Engineer: This site on an Aeromonas Hpt domain-containing protein mixes greasy helical surfaces with charged side chains. How does a binder cover the former without stranding the latter away from water?

Target: MSIHNKIMDIASTRDVFTSHPLPLLNKAFVIETLGGDERLIKTLLSQYLISTPAYEQALRTAIECEDWEAIASAAHSLRNSLLYFGSRYLEEKIIDLECAALHVAMIRNSAQPIDERAGVYVSLFSGAIMKLISALNIEIEQWLALIKNGREIFQ

Starting minibinder: PRRERVEELMEKVEALMSIIREVKPGTDDPEHRDKLERFLNVQSEVLPRLRKIAEEGDDSEETERLFRILKFRLYRVAYSLLDLVREIEQ

Backbone model:
């Protein structure tokens, strides 16, 4: 295995940047949480899809501004918006992002070159998480479409 | 559980340090060698802290945040090392 591949395996950057477990949406969790109530499930999915662009834009703006505290705040809000979907993998990554962004905010005037690159990593990680959110949103749109077309909520 | 995750992370830290030690002898540029040494020092400071977390078995949220910060430090150094290796190889 090449040195580059060994480093990427160690960093777990492959997990975030290249692939992720599918599905990200935990339908069983949603169904159990809402008591199998199809109307509530439709409402949850619909309201999430209406509100998620604002959460995504907040994170995107924070990334563009290199505002580490704002990245952490946006990550926190985004995690809360996703709680009903049971996406354990995505939630863990968002928690990691929030913690990393807060840490970078705390070390803002580092004398060491390694610490200066921490912001670059947080920005790249944030972008990868936005890709995961997009993938989740596609899964949610697909499930909502099936439910609206009279399909059973388990299909 | 946290203990298994911490032990897995320690293995990754040791693996990264091993890679740095493998690359450094063949690196002639003093600036590159200095960066490799600083990366090594950062990781050597992480290991005893991870070992303490694994041994104490504390389930607190404070300890979980510390673990995630140490994980972030590994990923930061690994990302920076990837860039440096590419620069050395041109």
């Amino acid at each position: 295995m090449s040195i580059h591949n060994k480093i990427m395996d160690i960093a777990s950057t492959r997990d975030v940047f290249t692939s992720h477990p599918l599905p990200l949406l935990n339908k069983a969790f949603v169904i159990e949480t809402l008591g199998g109530d199809e109307r509530l499930i439709k409402t949850l999915l619909s309201q999430y899809l209406i509100s998620t662009p604002a959460y995504e834009q907040a994170l995107r703006t924070a990334i563009e501004c290199e505002d580490w505290e704002a990245i952490a705040s946006a990550a926190h809000s985004l995690r809360n918006s996703l709680l009903y979907f049971g996406s354990r993998y995505l939630e863990e990554k968002i928690i990691d992002l929030e913690c990393a962004a807060l840490h970078v905010a705390m070390i803002r005037n580092s004398a060491q070159p390694i610490d200066e690159r921490a912001g670059v990593y947080v920005s790249l990680f944030s972008g990868a998480i936005m890709k995961l959110i997009s993938a989740l949103n596609i899964e949610i749109e697909q499930w909502l479409a099936l439910i609206k077309n009279g399909r059973e909520i388990f299909q | 559980p946290r203990r298994e995750r911490v032990e897995e992370l320690m293995e990754k830290v040791e693996a990264l340090m091993s890679i740095i030690r493998e690359v450094k002898p063949g690196t002639d540029d003093p600036e590159h060698r200095d960066k490799l040494e600083r990366f090594l020092n950062v990781q050597s400071e992480v290991l005893p802290r991870l070992r303490k977390i694994a041994e104490e078995g504390d389930d607190s949220e404070e300890t979980e945040r510390l673990f995630r910060i140490l994980k972030f430090r590994l990923y930061r150094v690994a990302y920076s090392l990837l860039d440096l290796v590419r620069e050395i190889e041109q």

Analyst: The binder lays helix 3 across the site, with helix 1 alongside. Every structure here, and every gain, loss or neutral effect, is a computational estimate rather than a measurement. Each candidate carries mutations in the binder and is compared with the parent, the best design so far.

Engineer: What do R68Y and K71N do in helix 3?

Analyst: They are predicted to destabilize the complex. In the parent, R68 forms salt bridges with the target's E92 and D96, and K71 also pairs with D96. Losing both positive charges may leave that acidic patch unpartnered, but the candidate has no reliable pose.

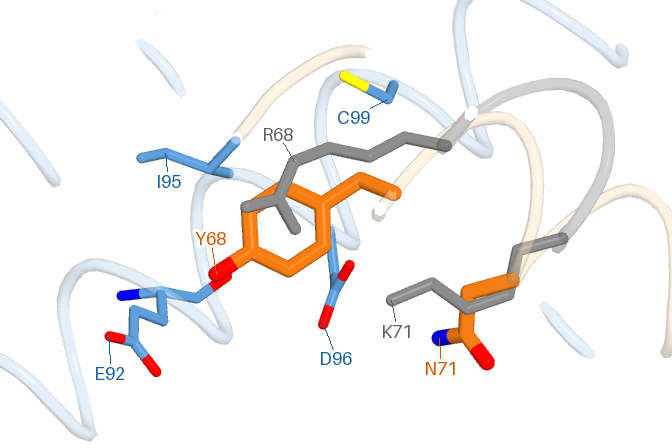
R68Y and K71N near target E92, I95, D96 and C99, with old side chains gray, new ones orange and target residues blue. Only one of the repeated predictions is pictured each time, with dashes for its possible hydrogen bonds; the description keeps to bonds found in a majority of the models.

Engineer: And K12Q in helix 1 with E89S in helix 3?

Analyst: The prediction is strong destabilization, with no dependable pose. K12 lies against target I10 and hydrogen-bonds to S12, while E89 only grazes target H4. Their effects cannot be separated.

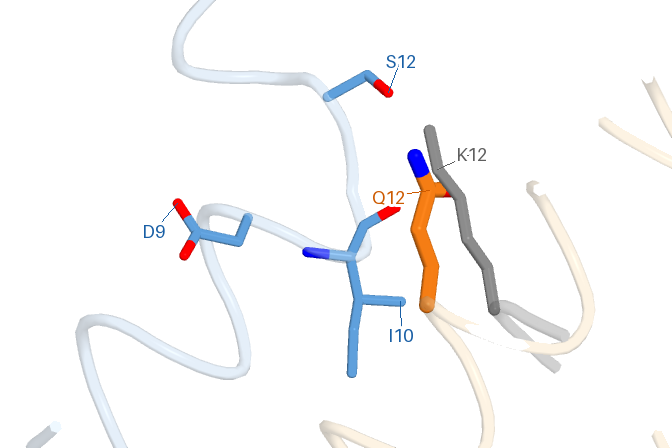
K12Q laid onto the parent's pose, near target D9, I10 and S12.

Engineer: How about L16K in helix 1 with I69V in helix 3?

Analyst: This pair is predicted to destabilize the complex. L16 touches target I10, and I69 touches target H103. A charge beside isoleucine or a shorter side chain beside histidine could be responsible, though the placement is uncertain.

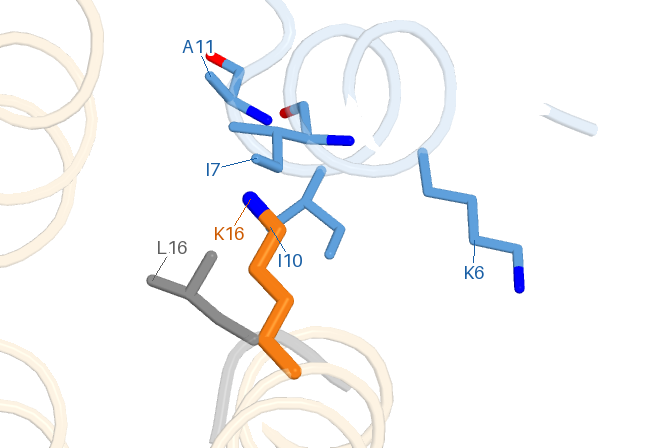
L16K laid onto the parent's pose, near target K6, I7, I10 and A11.

Engineer: What about L16F alone?

Analyst: Destabilization is predicted, and no convincing pose emerges. Phenylalanine is hydrophobic like leucine, so the fit against target I10 may depend on shape too.

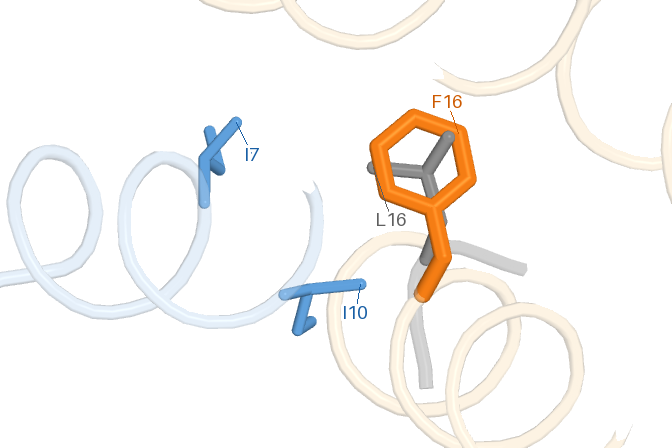
L16F near target I7 and I10.

Engineer: What does E89D do?

Analyst: Predicted stability is essentially unchanged. Aspartate keeps the charge but is shorter, and the faint contact with target H4 lapses, as does binder I19's contact with target I3. Neither appears essential here.

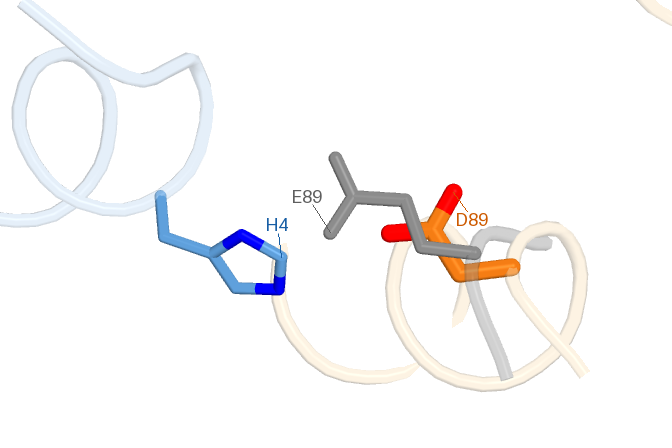
E89D near target H4.

Engineer: And R65S with Y75E, both in helix 3?

Analyst: Together they are predicted to destabilize the complex. R65 merely brushes target C99, whereas Y75 rests against target A11, S12 and Y121 and hydrogen-bonds to S12. Trading that ring for a charge is a plausible cause, but it is not isolated and the pose is unresolved.

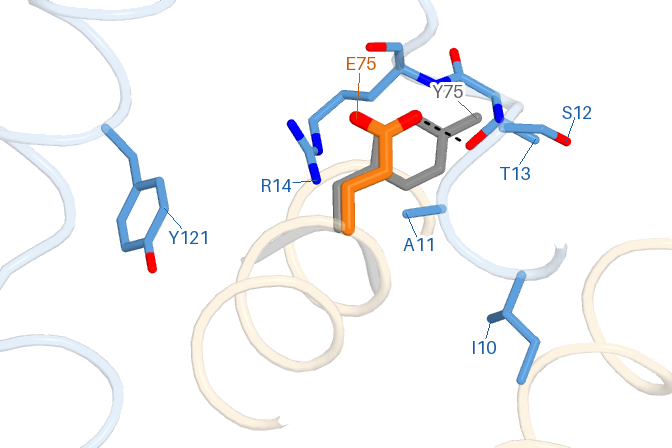
Y75E near target I10, A11, S12, T13, R14 and Y121.

Engineer: How does E22I fare in helix 1?

Analyst: It is predicted to destabilize the complex sharply, leaving no trustworthy pose. E22 hardly reaches target I3, so the contacts don't explain the loss.

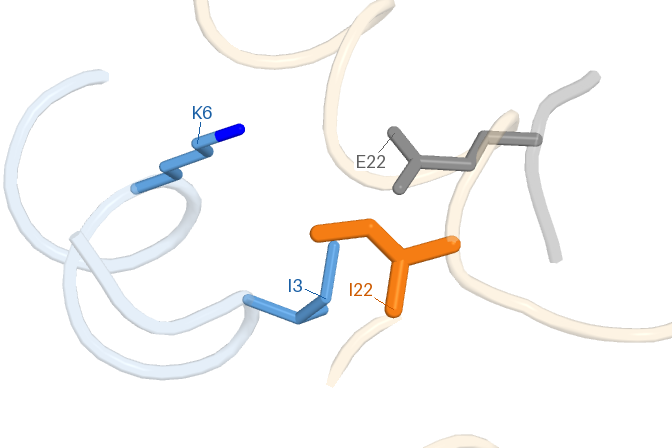
E22I laid onto the parent's pose, near target I3 and K6.

Engineer: What about V42I in helix 2 with L81Y in helix 3?

Analyst: The complex is predicted to lose stability. V42 has no consistent target contact, while L81 meets target I7. Either larger side chain might crowd its surroundings, but no firm pose shows this.

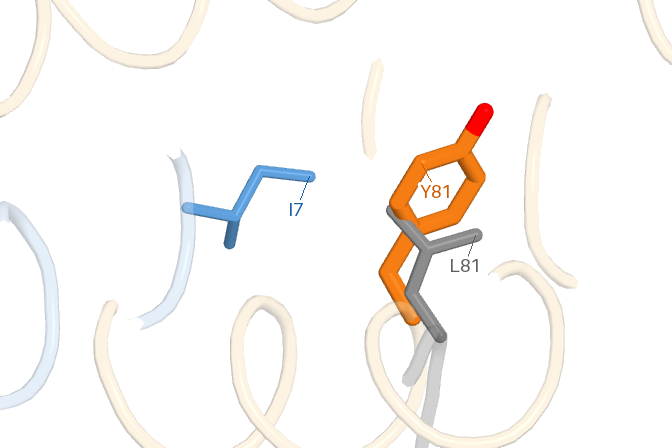
L81Y near target I7.

Engineer: And R68M alone?

Analyst: A large destabilization is predicted, and the pose becomes uncertain. Methionine could imitate arginine's nonpolar stem against target I95 and C99, but cannot pair with E92 and D96. That suggests the charge matters.

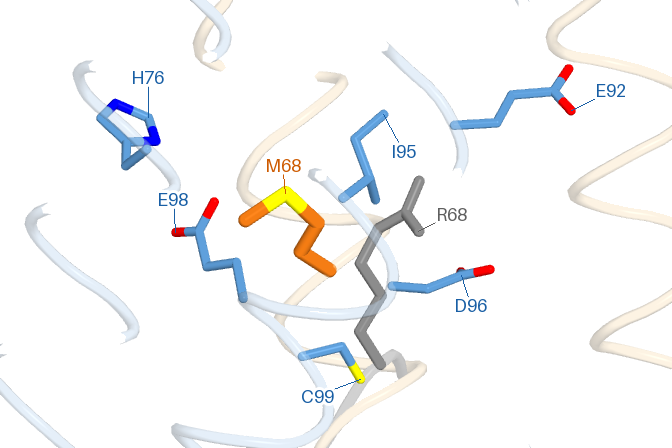
R68M near target H76, E92, I95, D96, E98 and C99.

Engineer: What do Y75F and Y79M do in helix 3?

Analyst: They are predicted to stabilize the complex greatly, and this candidate becomes the parent. Position 75 loses its hydroxyl and its hydrogen bond to target S12, shifting from A11 and S12 toward T13 and F17 while keeping Y121. Position 79 leaves target V120 and L124, keeps Y121 and reaches T13.

Nearby, binder R76 gains contact with target Y121 and a hydrogen bond to I114's backbone, while binder F72 loses target H103 and A118. A plain ring and a flexible methionine may settle better around Y121, but neither earns the credit alone.

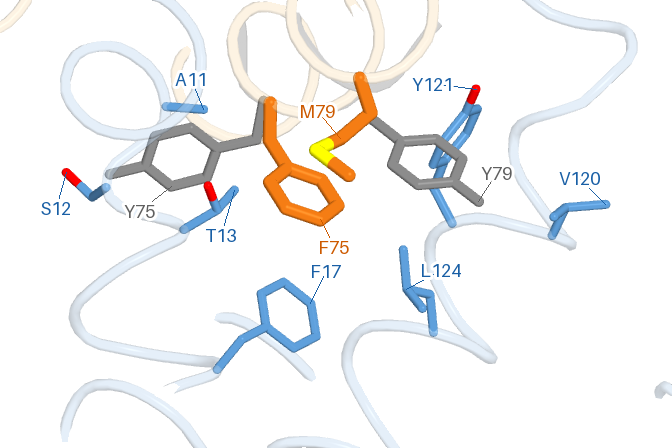
Y75F and Y79M near target A11, S12, T13, F17, V120, Y121 and L124.

Engineer: How about L82Q in helix 3?

Analyst: It is predicted to destabilize the complex. Leucine nestles against target H4, I7 and M8, whereas glutamine offers a hydrogen bond to H4's backbone. That bond, even with binder V85 now touching H4, apparently cannot replace the nonpolar cover.

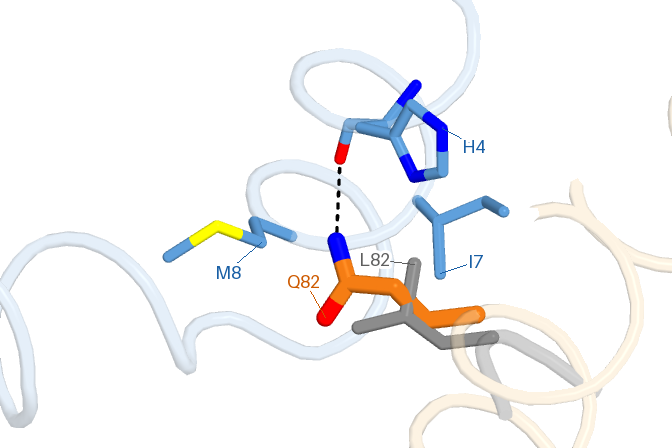
L82Q near target H4, I7 and M8.

Engineer: And I69T?

Analyst: The predicted destabilization is large. Smaller, more polar threonine scarcely reaches target H103, where isoleucine sits snugly. Binder F72 picks up H103, but F75 loses target F17, so the disturbance seems to spread along the helix.

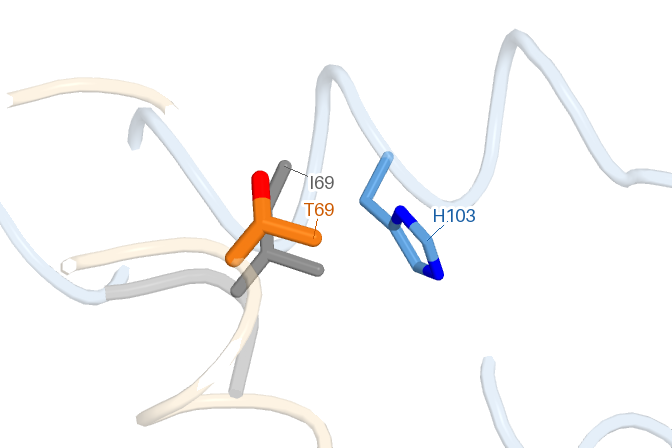
I69T near target H103.

Engineer: What does L16W do?

Analyst: It is predicted to destabilize the complex severely, with no credible pose. As with phenylalanine, the ring may be too bulky for leucine's place beside target I10.

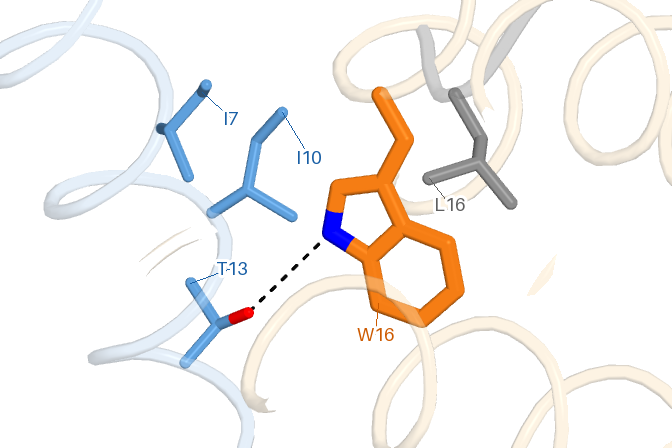
L16W near target I7, I10 and T13.

Engineer: How does R68I fare?

Analyst: Predicted stability falls steeply, and the binder's placement is unclear. Isoleucine, like methionine, offers no charge to target E92 and D96.

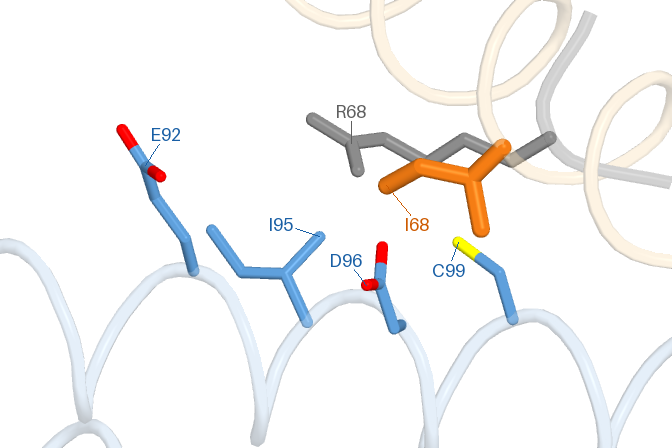
R68I near target E92, I95, D96 and C99.

Engineer: What about R76V in helix 3?

Analyst: It is predicted to stabilize the complex, and is carried into the new parent. Arginine's salt bridge with target D115 and hydrogen bond to I114's backbone disappear, while valine fits against I114, A118 and Y121. Binder F72 regains target H103 and A118 but leaves Y121, and binder R65 settles against target C99. A compact nonpolar group probably lets these surfaces mesh better.

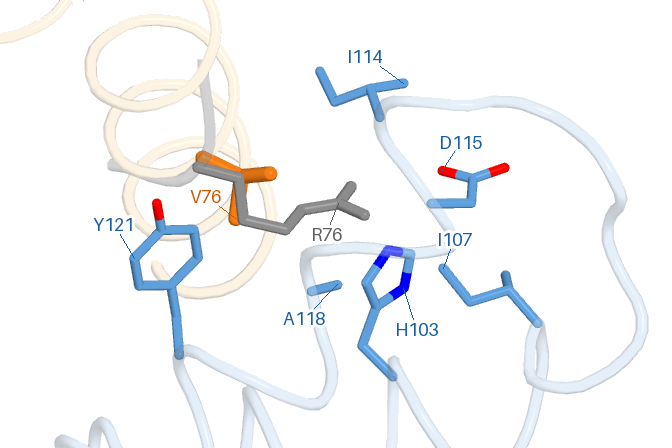
R76V near target H103, I107, I114, D115, A118 and Y121.

Engineer: And I69H with F75H?

Analyst: Strong destabilization is predicted. H69 still touches target H103. In this parent F75 contacts target A11, F17, Y121 and F125, whereas H75 keeps Y121 and hydrogen-bonds to A11's backbone but loses both phenylalanines. Binder R73 also loses its hydrogen bond to H103. A polar ring may suit the aromatic cluster poorly, though either mutation could contribute.

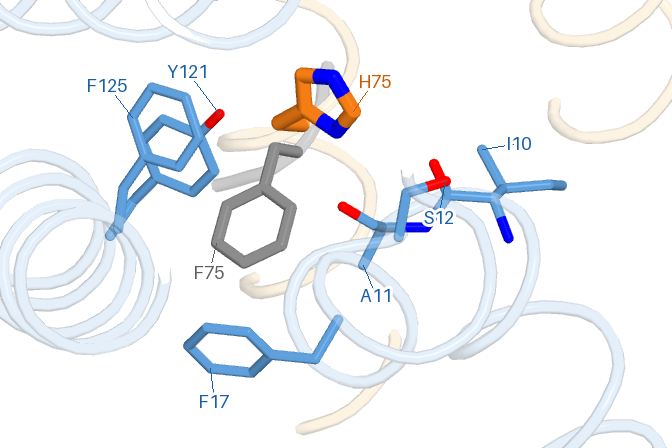
F75H near target I10, A11, S12, F17, Y121 and F125.

Engineer: What does R68L do?

Analyst: It is predicted to destabilize the complex heavily. Leucine keeps target C99 but loses I95 and the salt bridges to E92 and D96. Binder F72 and F75 both lose target F125, and R73's hydrogen bond goes too. Arginine may therefore help position this stretch of helix.

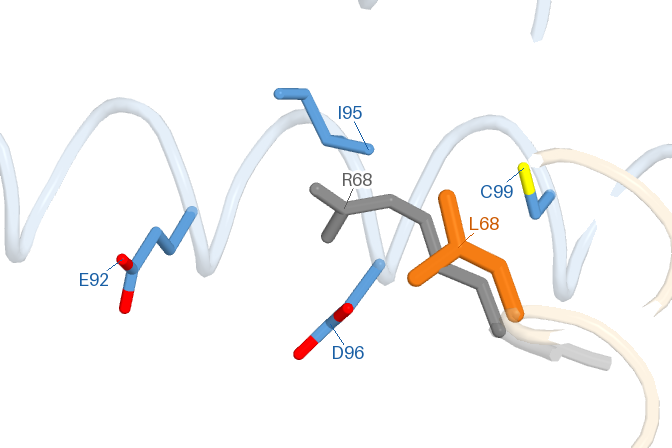
R68L near target E92, I95, D96 and C99.

Engineer: How about F72M with E89L?

Analyst: The complex is predicted to be much less stable. F72 sits among target A100, H103, V104, A118, V122 and F125, while M72 touches A100, Y121 and F125. Position 89 trades the hydrogen bond it makes to target H4 in this parent for contact with I7. Methionine may fill the ring's space poorly, but the binder also changes pose, so the cause is ambiguous.

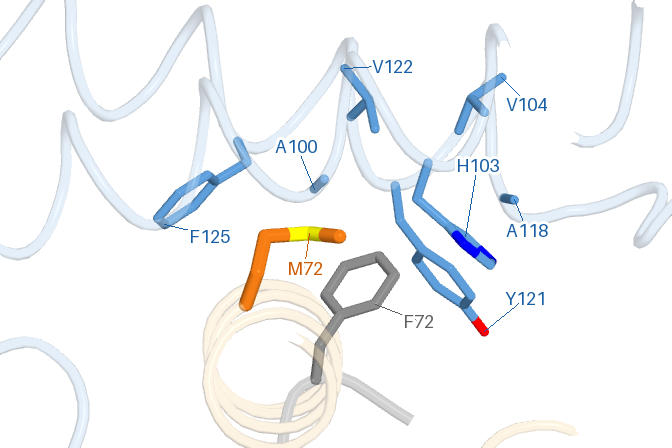
F72M near target A100, H103, V104, A118, Y121, V122 and F125.

Engineer: Which design comes out best overall?

Analyst: The one carrying Y75F, R76V and Y79M. Its modelled interface is confident, and its complex is predicted to be far more stable than the starting one.

Final sequence: PRRERVEELMEKVEALMSIIREVKPGTDDPEHRDKLERFLNVQSEVLPRLRKIAEEGDDSEETERLFRILKFRLFVVAMSLLDLVREIEQ

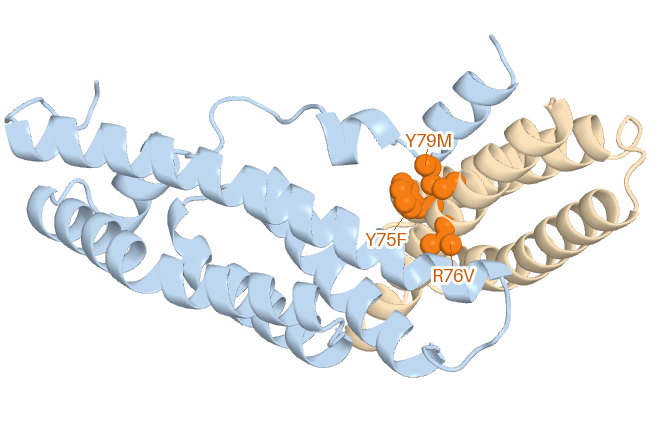
The final complex, with the target pale blue, the binder pale orange and side chains that differ from the start as orange spheres.

Engineer: So what does this target want from a binder?

Analyst: The predictions favor a nonpolar center on helix 3: F72 against the target's surface around A100, V104 and V122, F75 among its F17, Y121 and F125, and compact V76 and flexible M79 beside its Y121. The support for F75 and M79 comes from paired mutations.

On one flank, they favor positively charged R68 facing target E92 and D96, with K71 alongside, and isoleucine at 69 against target H103. On the other, they favor leucines at 16 and 82, covering target I7, M8 and I10.

They argue against uncharged replacements at 68, bulky rings at 16, threonine at 69, glutamine at 82 and isoleucine at 22, and less certainly against polar replacements at 75. Polar contacts need individual judgment: the salt bridges from 68 appear important, while the one from 76 is worth trading for a closer nonpolar fit.